Designing a minibinder against a bacterial DUF4387 domain-containing protein

Target sequence: MVKTIGDLAVLVRSKDVTPLWWTFEIMFDDVEVYERVRDSHVINREDVAHKFDQDPKKVIVVNYDAALAVKVSFPRSQMFESKLDNDVYGSQQYAPLLDLQVPD

Starting binder, 89 residues: SNVYFPPSDDPETAEALAYVLLDDVEDEAEKKAGAKQAIEAARKIVKAGLKKAFDKFVSTVKVLMAMKYTKKEYEETVKELEELAKELN

Co-folded model of the target and the binder:
């Protein structure tokens, strides 16, 4: 059975680290689950760029083993931001990450 | 390798990378991992010959570490970054 990031993560959140870049943190509470996600490379620069309509040359991905988390960052886009701001709950900017499918 | 970033000599991207690694470190395990990954990222930047990115990355790392790390931790990391700087032409 295929699991998604939304199924496996315990928390996904936005971090307002800089005004010009989105930073999302995908957190797990089980080492084996984290390592499965990390080693699958399901969260990678190209797929993130595709999900967010970003230039892959502007996407950063960090596997943060000490925190059992993956961090993703890319520039804020006015076009992407405008689409999210039309939603009453636009604070869920990380939502496109949730459907990434993690191989067994 | 745990740090994936574009091979671009772009100071803005280098600054963002430093923030991703270091801005939200809180406990000792996160601080240790952040410093280690900052050195790893710097080594990759140097190996790729990205001089503008390196300069911006190091200056940003120094600012962020000065805020949350002890003097000893700061000096140890800066020493390693300065050794890496010697490898750039």
């Amino acid at each position: 059975m295929v699991k998604t990031i939304g199924d496996l993560a315990v928390l996904v959140r936005s971090k307002d680290v800089t005004p010009l870049w989105w930073t999302f943190e995908i957190m797990f509470d089980d080492v084996e689950v984290y390592e499965r996600v990390r080693d699958s490379h399901v969260i990678n620069r190209e797929d993130v760029a595709h999900k967010f309509d970003q230039d892959p040359k502007k996407v950063i991905v960090v596997n943060y083993d000490a925190a059992l988390a993956v961090k993703v960052s890319f520039p804020r886009s006015q076009m992407f931001e405008s689409k999210l701001d039309n939603d009453v709950y636009g604070s869920q900017q990380y939502a496109p990450l949730l459907d990434l499918q993690v191989p067994d | 390798s745990n740090v994936y970033f574009p091979p671009s000599d772009d100071p803005e991207t280098a600054e963002a990378l430093a923030y991703v690694l270091l801005d939200d470190v809180e406990d000792e395990a996160e601080k240790k991992a952040g410093a280690k990954q900052a050195i790893e990222a710097a080594r990759k930047i140097v190996k790729a010959g990205l001089k503008k990115a390196f300069d911006k990355f190091v200056s940003t790392v120094k600012v962020l570490m000065a805020m949350k790390y002890t003097k000893k931790e700061y000096e140890e990391t800066v020493k390693e970054l300065e050794e890496l700087a010697k490898e750039l032409n």

The site centres on a target strand running from Ile60 to Tyr64, with Trp21 and several lysines nearby. The binder's N-terminal loop pairs with this strand through backbone hydrogen bonds, helix 1 lies across target Trp21, Ile60 and Val62, and helix 2 meets target Tyr64.

All structures and outcomes here are computational predictions, judged at the interface, and none is measured. Each variant is compared with the working design, the best so far, which at first is the starting binder.

1. Glutamate 12 to valine, threonine 13 to tyrosine and alanine 29 to valine alter two binder contacts with target Trp21 and a marginal one with Ala66. All told, the variant is predicted to bind more weakly. Binder Tyr13 reaches target Trp21 and Lys58, but Val12 loses the hydrogen bond to the tryptophan, which may outweigh the added packing.

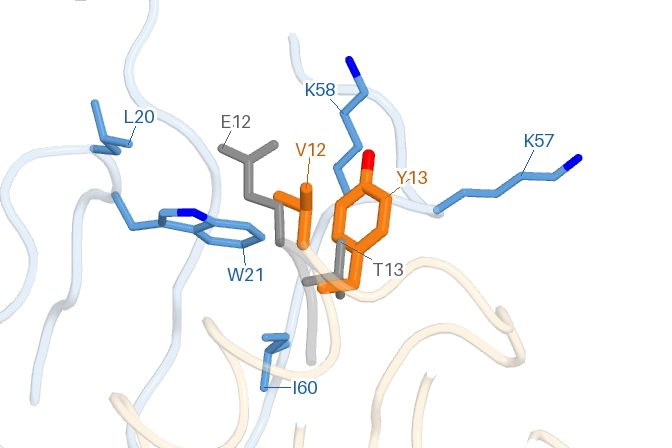
Threonine 13 to tyrosine and glutamate 12 to valine, with old side chains gray, new ones orange, and target residues including Trp21 and Lys58 blue. Dashes in these pictures mark polar contacts in a single prediction; the discussion ignores those that don't recur across predictions.

2. Asparagine 2 to threonine replaces a residue touching target Asn63 and Asp65, and valine 20 to glutamate one resting on Val62 and Lys71. For predicted binding, the pair is very harmful. Binder Thr2 keeps only its backbone bond, while Glu20 hydrogen-bonds to target Ser73 but brings charge against Ile60 and Val62. Either could be costly.

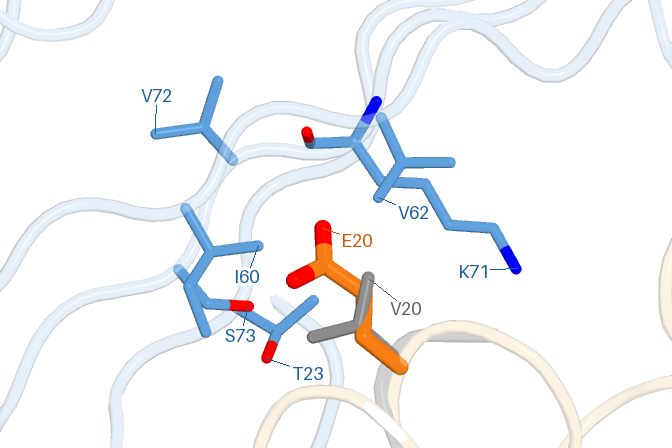
Valine 20 to glutamate, with target Ile60, Val62, Lys71 and Ser73.

3. Valine 20 to glutamine, leucine 21 to tryptophan and alanine 33 to leucine enlarge three residues covering target Val62, Tyr64 and Lys71. Bearing these changes, the binder is predicted to bind far less strongly. No reliable bound arrangement emerges, so crowding is only a guess.

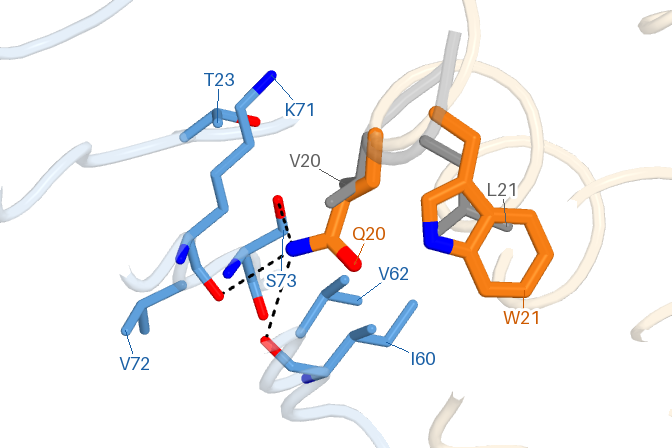
Valine 20 to glutamine and leucine 21 to tryptophan, with target Val62 and Lys71.

4. Alanine 33 to glutamate lengthens a helix 2 side chain lying against target Tyr64. If this change is applied, binding is expected to go up, and the variant becomes the working design. Binder Glu33 extends along target Tyr64, Asp65 and Ala66, hydrogen-bonding to the backbone of the last two. Backbone NH groups suit a carboxylate, which probably offsets repulsion from Asp65.

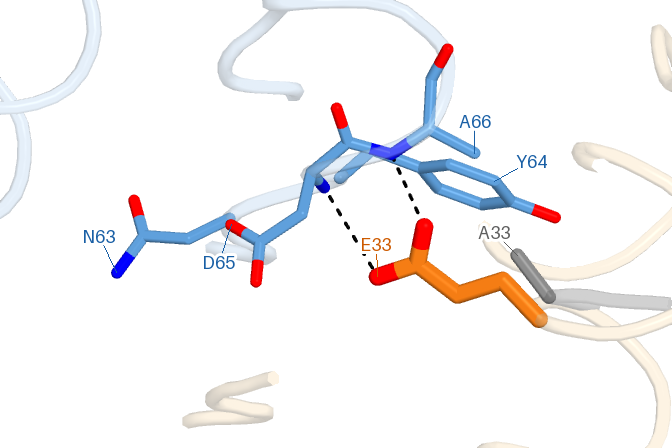
Alanine 33 to glutamate, with target Tyr64, Asp65 and Ala66.

5. Serine 1 to glutamine alters a terminus grazing target Asn63 and Asp65, and leucine 21 to tryptophan a contact with Val62 and Tyr64. For this variant, predicted affinity declines. Binder Trp21 adds packing against target Tyr64, but binder Tyr4 loses its packing against target Val61. The large ring may disturb the fit along the strand.

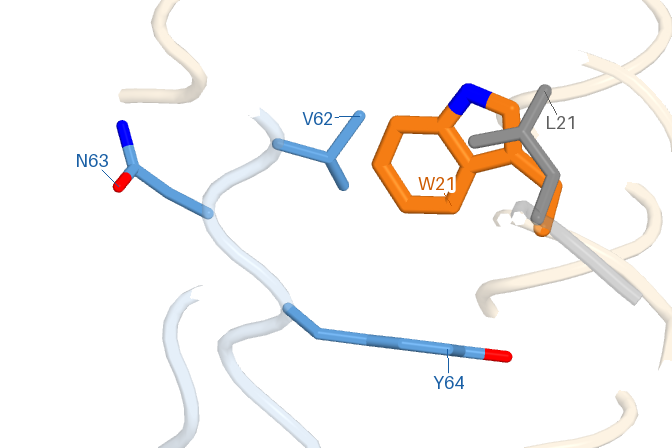
Leucine 21 to tryptophan, with target Val62 and Tyr64.

6. Tyrosine 4 to isoleucine removes a ring lying on target Arg45 and Val61, and glutamine 37 to serine shortens a side chain bonded to the Asn63 backbone. All told, the modelled variant binds much more weakly. Binder Ile4 keeps the strand pairing but leaves the arginine, and Ser37 makes no lasting contact. Both losses may matter.

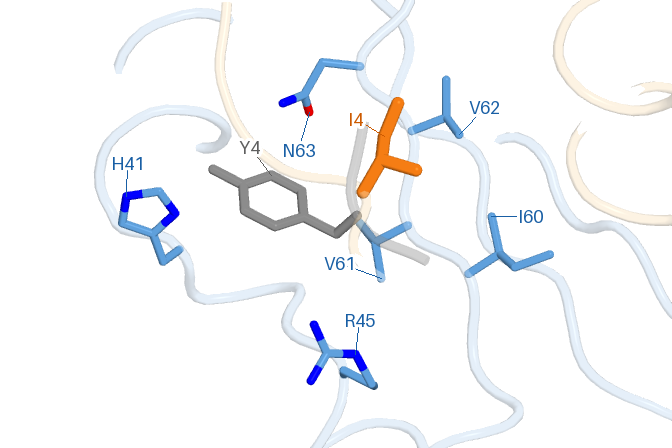
Tyrosine 4 to isoleucine, with target Arg45 and Val61.

7. Proline 6 to aspartate alters a loop contact with target Lys57, and lysine 62 to isoleucine a helix 3 position outside the interface. For predicted binding, the pair is beneficial, and both changes are kept. Binder Asp6 still touches the lysine. Opposite charges may help, but no salt bridge appears, and neither change can be credited alone.

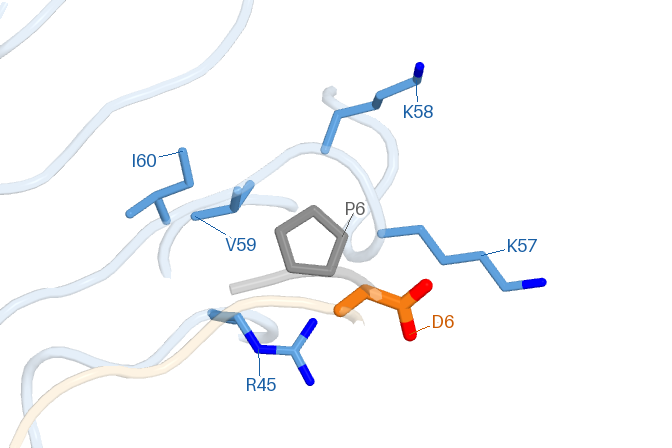
Proline 6 to aspartate, with target Arg45, Lys57 and Lys58.

8. Asparagine 2 to leucine, glutamate 12 to alanine and glycine 34 to phenylalanine affect, respectively, bonds to target Asn63 and Asp65, a now faint contact with Trp21, and a backbone bond to Tyr64. Bearing these changes, the binder is expected to bind far less strongly. Binder Leu2 retains only its backbone pairing, and Phe34 trades a hydrogen bond for packing. Lost polar contacts are a plausible cause.

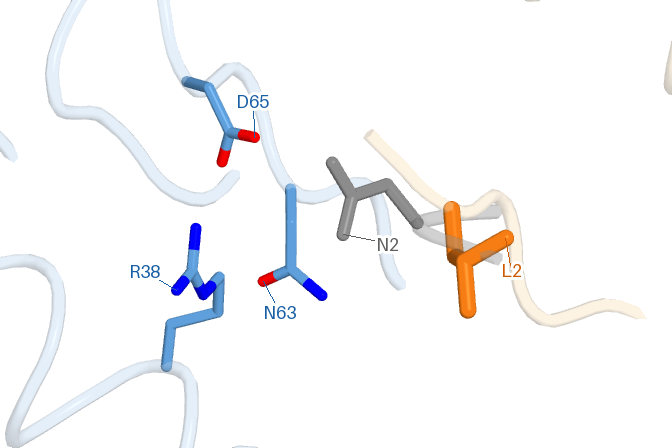
Asparagine 2 to leucine, with target Arg38, Asn63 and Asp65.

9. Valine 3 to methionine, phenylalanine 5 to valine and glutamate 33 to aspartate alter packing on target Val62, a light touch near Ile60, and the bonds to Asp65 and Ala66. If they are applied, computed binding drops sharply. Binder Met3 only grazes the strand and Asp33 loses contact, perhaps because it is one carbon too short.

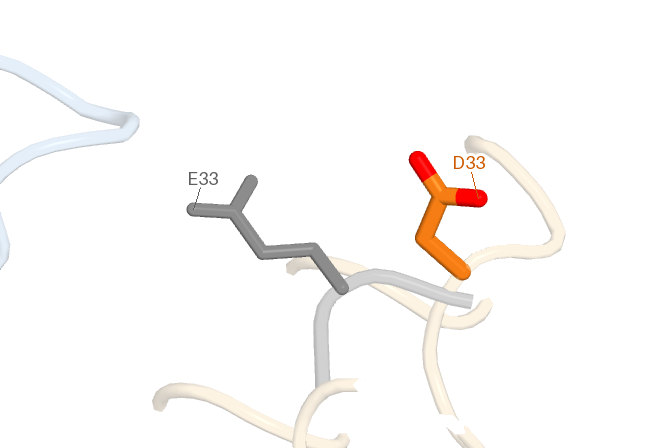
Glutamate 33 to aspartate, with the old binder laid onto the new pose.

10. Asparagine 2 to aspartate, tyrosine 19 to arginine and glycine 34 to asparagine involve contacts with target Asn63 and Asp65, Val17 and Thr18, and Tyr64, respectively. For this variant, predicted affinity declines steeply. Binder Asn34 bonds to the target tyrosine, but Asp2 and Arg19 hardly engage. Target Asp65 may repel the new aspartate.

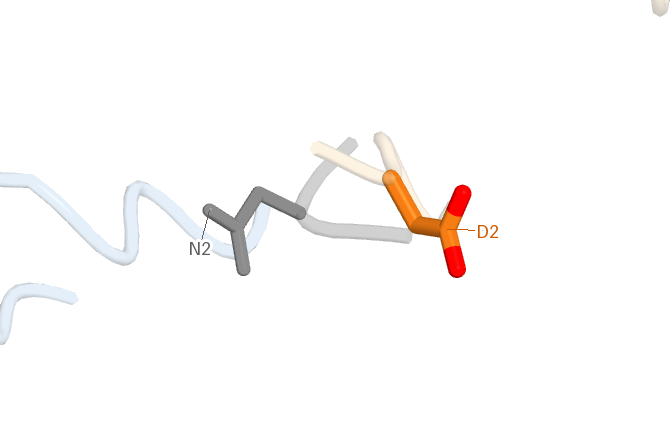
Asparagine 2 to aspartate, with the old binder overlaid on the new pose.

11. Alanine 29 to phenylalanine enlarges a residue skimming target Ala66, and glutamate 33 to asparagine replaces the carboxylate bonded to Asp65 and Ala66. All told, the variant is predicted to bind much more weakly. Neither new residue holds a contact, and binder Asn2 and Val3 lose contacts too, suggesting that the whole binder shifts.

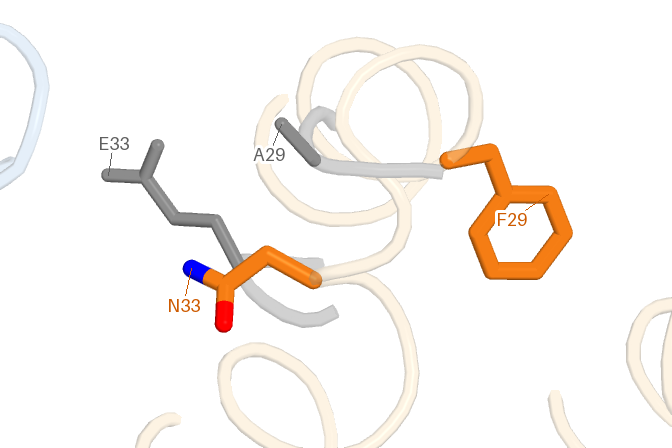
Glutamate 33 to asparagine and alanine 29 to phenylalanine, with the old binder laid onto the new pose.

12. Threonine 13 to aspartate alters a helix 1 contact with target Trp21. For predicted binding, the change is essentially inconsequential, and it is not kept. Binder Asp13 leaves the tryptophan and forms a salt bridge with target Lys58, a gain that lost contacts may cancel.

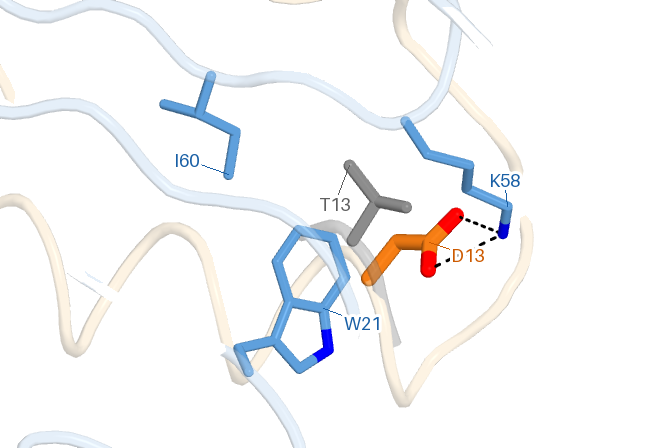
Threonine 13 to aspartate, with target Trp21, Lys58 and Ile60.

13. Tyrosine 4 to aspartate replaces the ring on target Arg45 and Val61, while tyrosine 74 to arginine lies outside the interface in helix 4. Bearing both, the binder has about the same predicted strength, so the working design stays. Binder Asp4 keeps both partners and adds a salt bridge to target Arg45, which may compensate for the missing ring.

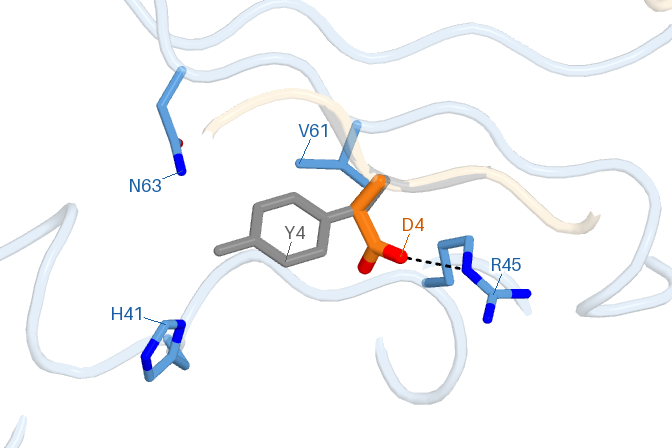
Tyrosine 4 to aspartate, with target Arg45 and Val61.

14. Valine 3 to glutamate and threonine 13 to glycine replace side chains resting on target Val62 and Trp21. If they are applied, binding is expected to go down. Both contacts fade, and binder Asn2 loses its bonds to target Asn63 and Asp65. Charge probably suits the valine surface poorly, and glycine may loosen helix 1.

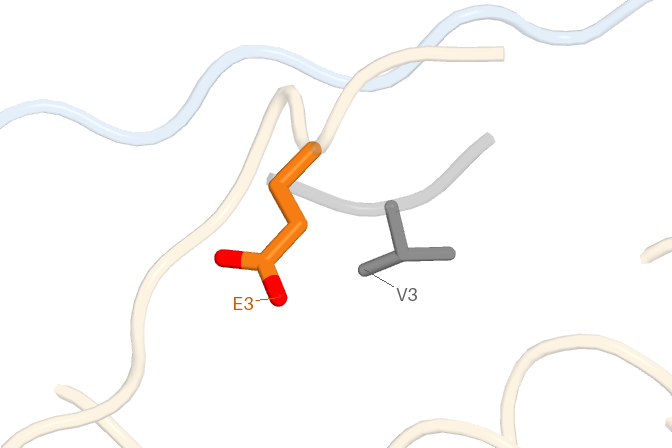
Valine 3 to glutamate, with the old binder superimposed on the new pose.

15. Phenylalanine 5 to glutamate alters a residue brushing target Arg45, Val59 and Ile60, and glutamate 30 to isoleucine one touching Tyr64 and Ala67. For this variant, computed affinity declines greatly. Binder Glu5 stays peripheral, Ile30 disengages, and Tyr4 loses its backbone pairing with target Val61. Disrupted strand pairing may explain the drop.

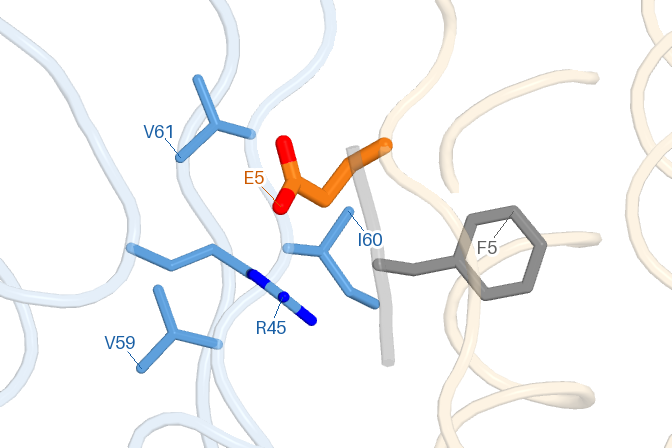
Phenylalanine 5 to glutamate, with target Arg45, Val59 and Val61.

16. Tyrosine 4 to phenylalanine, leucine 17 to phenylalanine and glutamate 30 to proline affect contacts with target Arg45 and Val61, Ile60, and Tyr64 and Ala67. All told, predicted binding is far weaker. The complex is too uncertain for contacts to explain this, though proline can disrupt a helix.

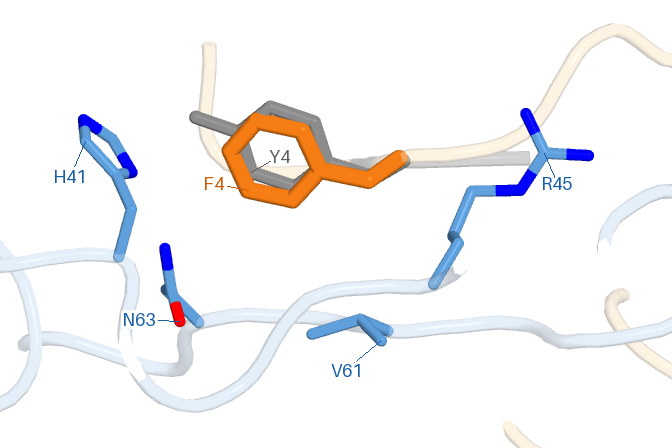
Tyrosine 4 to phenylalanine, with target His41, Arg45 and Val61.

17. Aspartate 23 to tyrosine changes a loop residue lying against target Val17. For modelled binding, this makes little difference, and it is not kept. Binder Tyr23 touches the same valine, so the ring apparently finds little extra to hold.

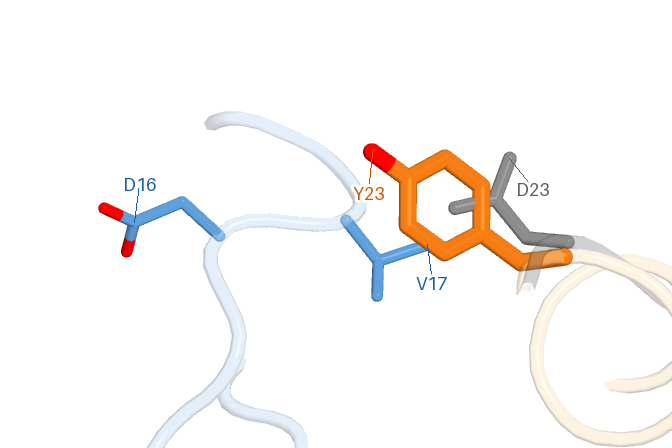
Aspartate 23 to tyrosine, with target Asp16 and Val17.

18. Phenylalanine 5 to alanine trims a residue loosely touching target Ile60 and its neighbours, and glutamate 33 to tryptophan replaces the partner of Tyr64, Asp65 and Ala66. Bearing these changes, the binder is predicted to bind much less strongly. Binder Ala5 remains marginal and Trp33 finds no stable contact, again consistent with a need for the glutamate's hydrogen bonds.

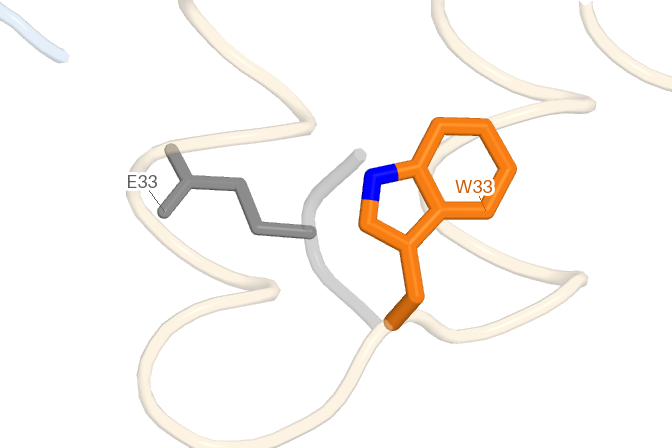
Glutamate 33 to tryptophan, with the old binder laid onto the new pose.

19. Threonine 13 to aspartate, leucine 22 to phenylalanine and valine 25 to leucine alter a contact with target Trp21, a residue without a steady partner, and one grazing target Tyr64. If they are applied, predicted binding goes up, and all three are kept. Binder Asp13 forms a salt bridge with target Lys58 while retaining Trp21. Binder Leu25 settles against target Tyr64, which the new phenylalanine brushes, and binder Asp23 gains a salt bridge to target Lys15. Since the aspartate alone is neutral in variant 12, the other changes probably contribute, independently or together with it.

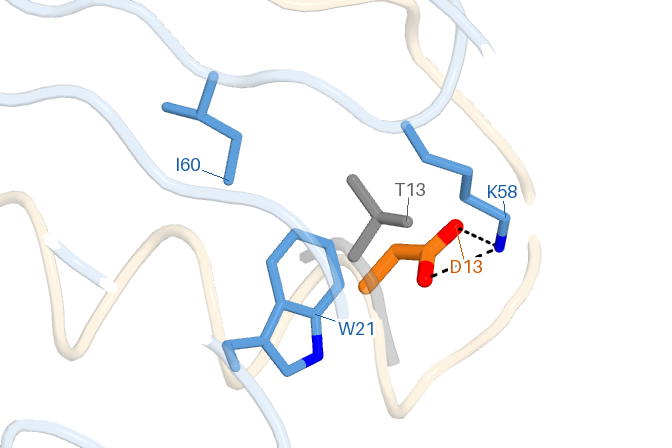
Threonine 13 to aspartate, shown beside target Trp21, Lys58 and Ile60.

Variant 19 is the best design overall, with a confidently modelled interface and far better predicted binding than the start. It carries proline 6 to aspartate, threonine 13 to aspartate, leucine 22 to phenylalanine, valine 25 to leucine, alanine 33 to glutamate and lysine 62 to isoleucine.

Final sequence: SNVYFDPSDDPEDAEALAYVLFDDLEDEAEKKEGAKQAIEAARKIVKAGLKKAFDKFVSTVIVLMAMKYTKKEYEETVKELEELAKELN

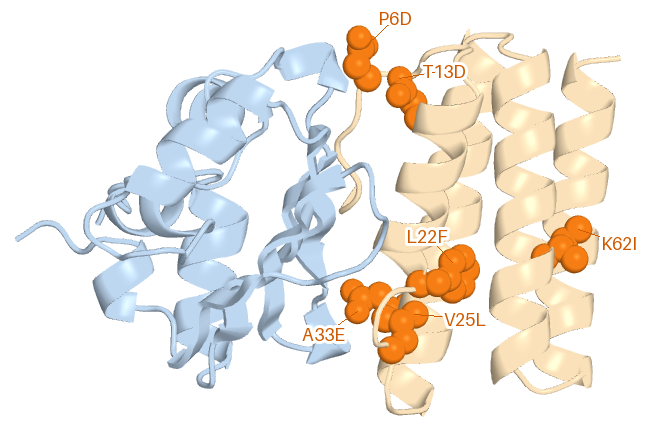
The final complex, with the target pale blue, the binder pale orange, and side chains that differ from the start as orange spheres.

The predictions favor a binder that holds the target strand and the residues just beyond it. The clearest preference is glutamate at binder position 33, long enough to hydrogen-bond to the backbone of target Asp65 and Ala66. Along the strand, they favor binder Asn2 for hydrogen bonds, Val3 for nonpolar packing, and a residue at position 4, tyrosine or aspartate, that engages target Arg45.

They also favor moderately sized aliphatic side chains at binder positions 17, 20, 21 and 25, covering target Ile60, Val62, Tyr64 and Lys71. Around this core, binder aspartates 6, 13, 23 and 24 face the target's basic residues, although an added salt bridge does not guarantee a gain and position 23 also accepts tyrosine.

The predictions disfavor shorter or aromatic replacements for binder Glu33, replacing Asn2 or Glu30, polar side chains at positions 3 and 20, and extra bulk at 21 or 34. These cautions all come from variants with several changes, so the blame for any one position remains an inference.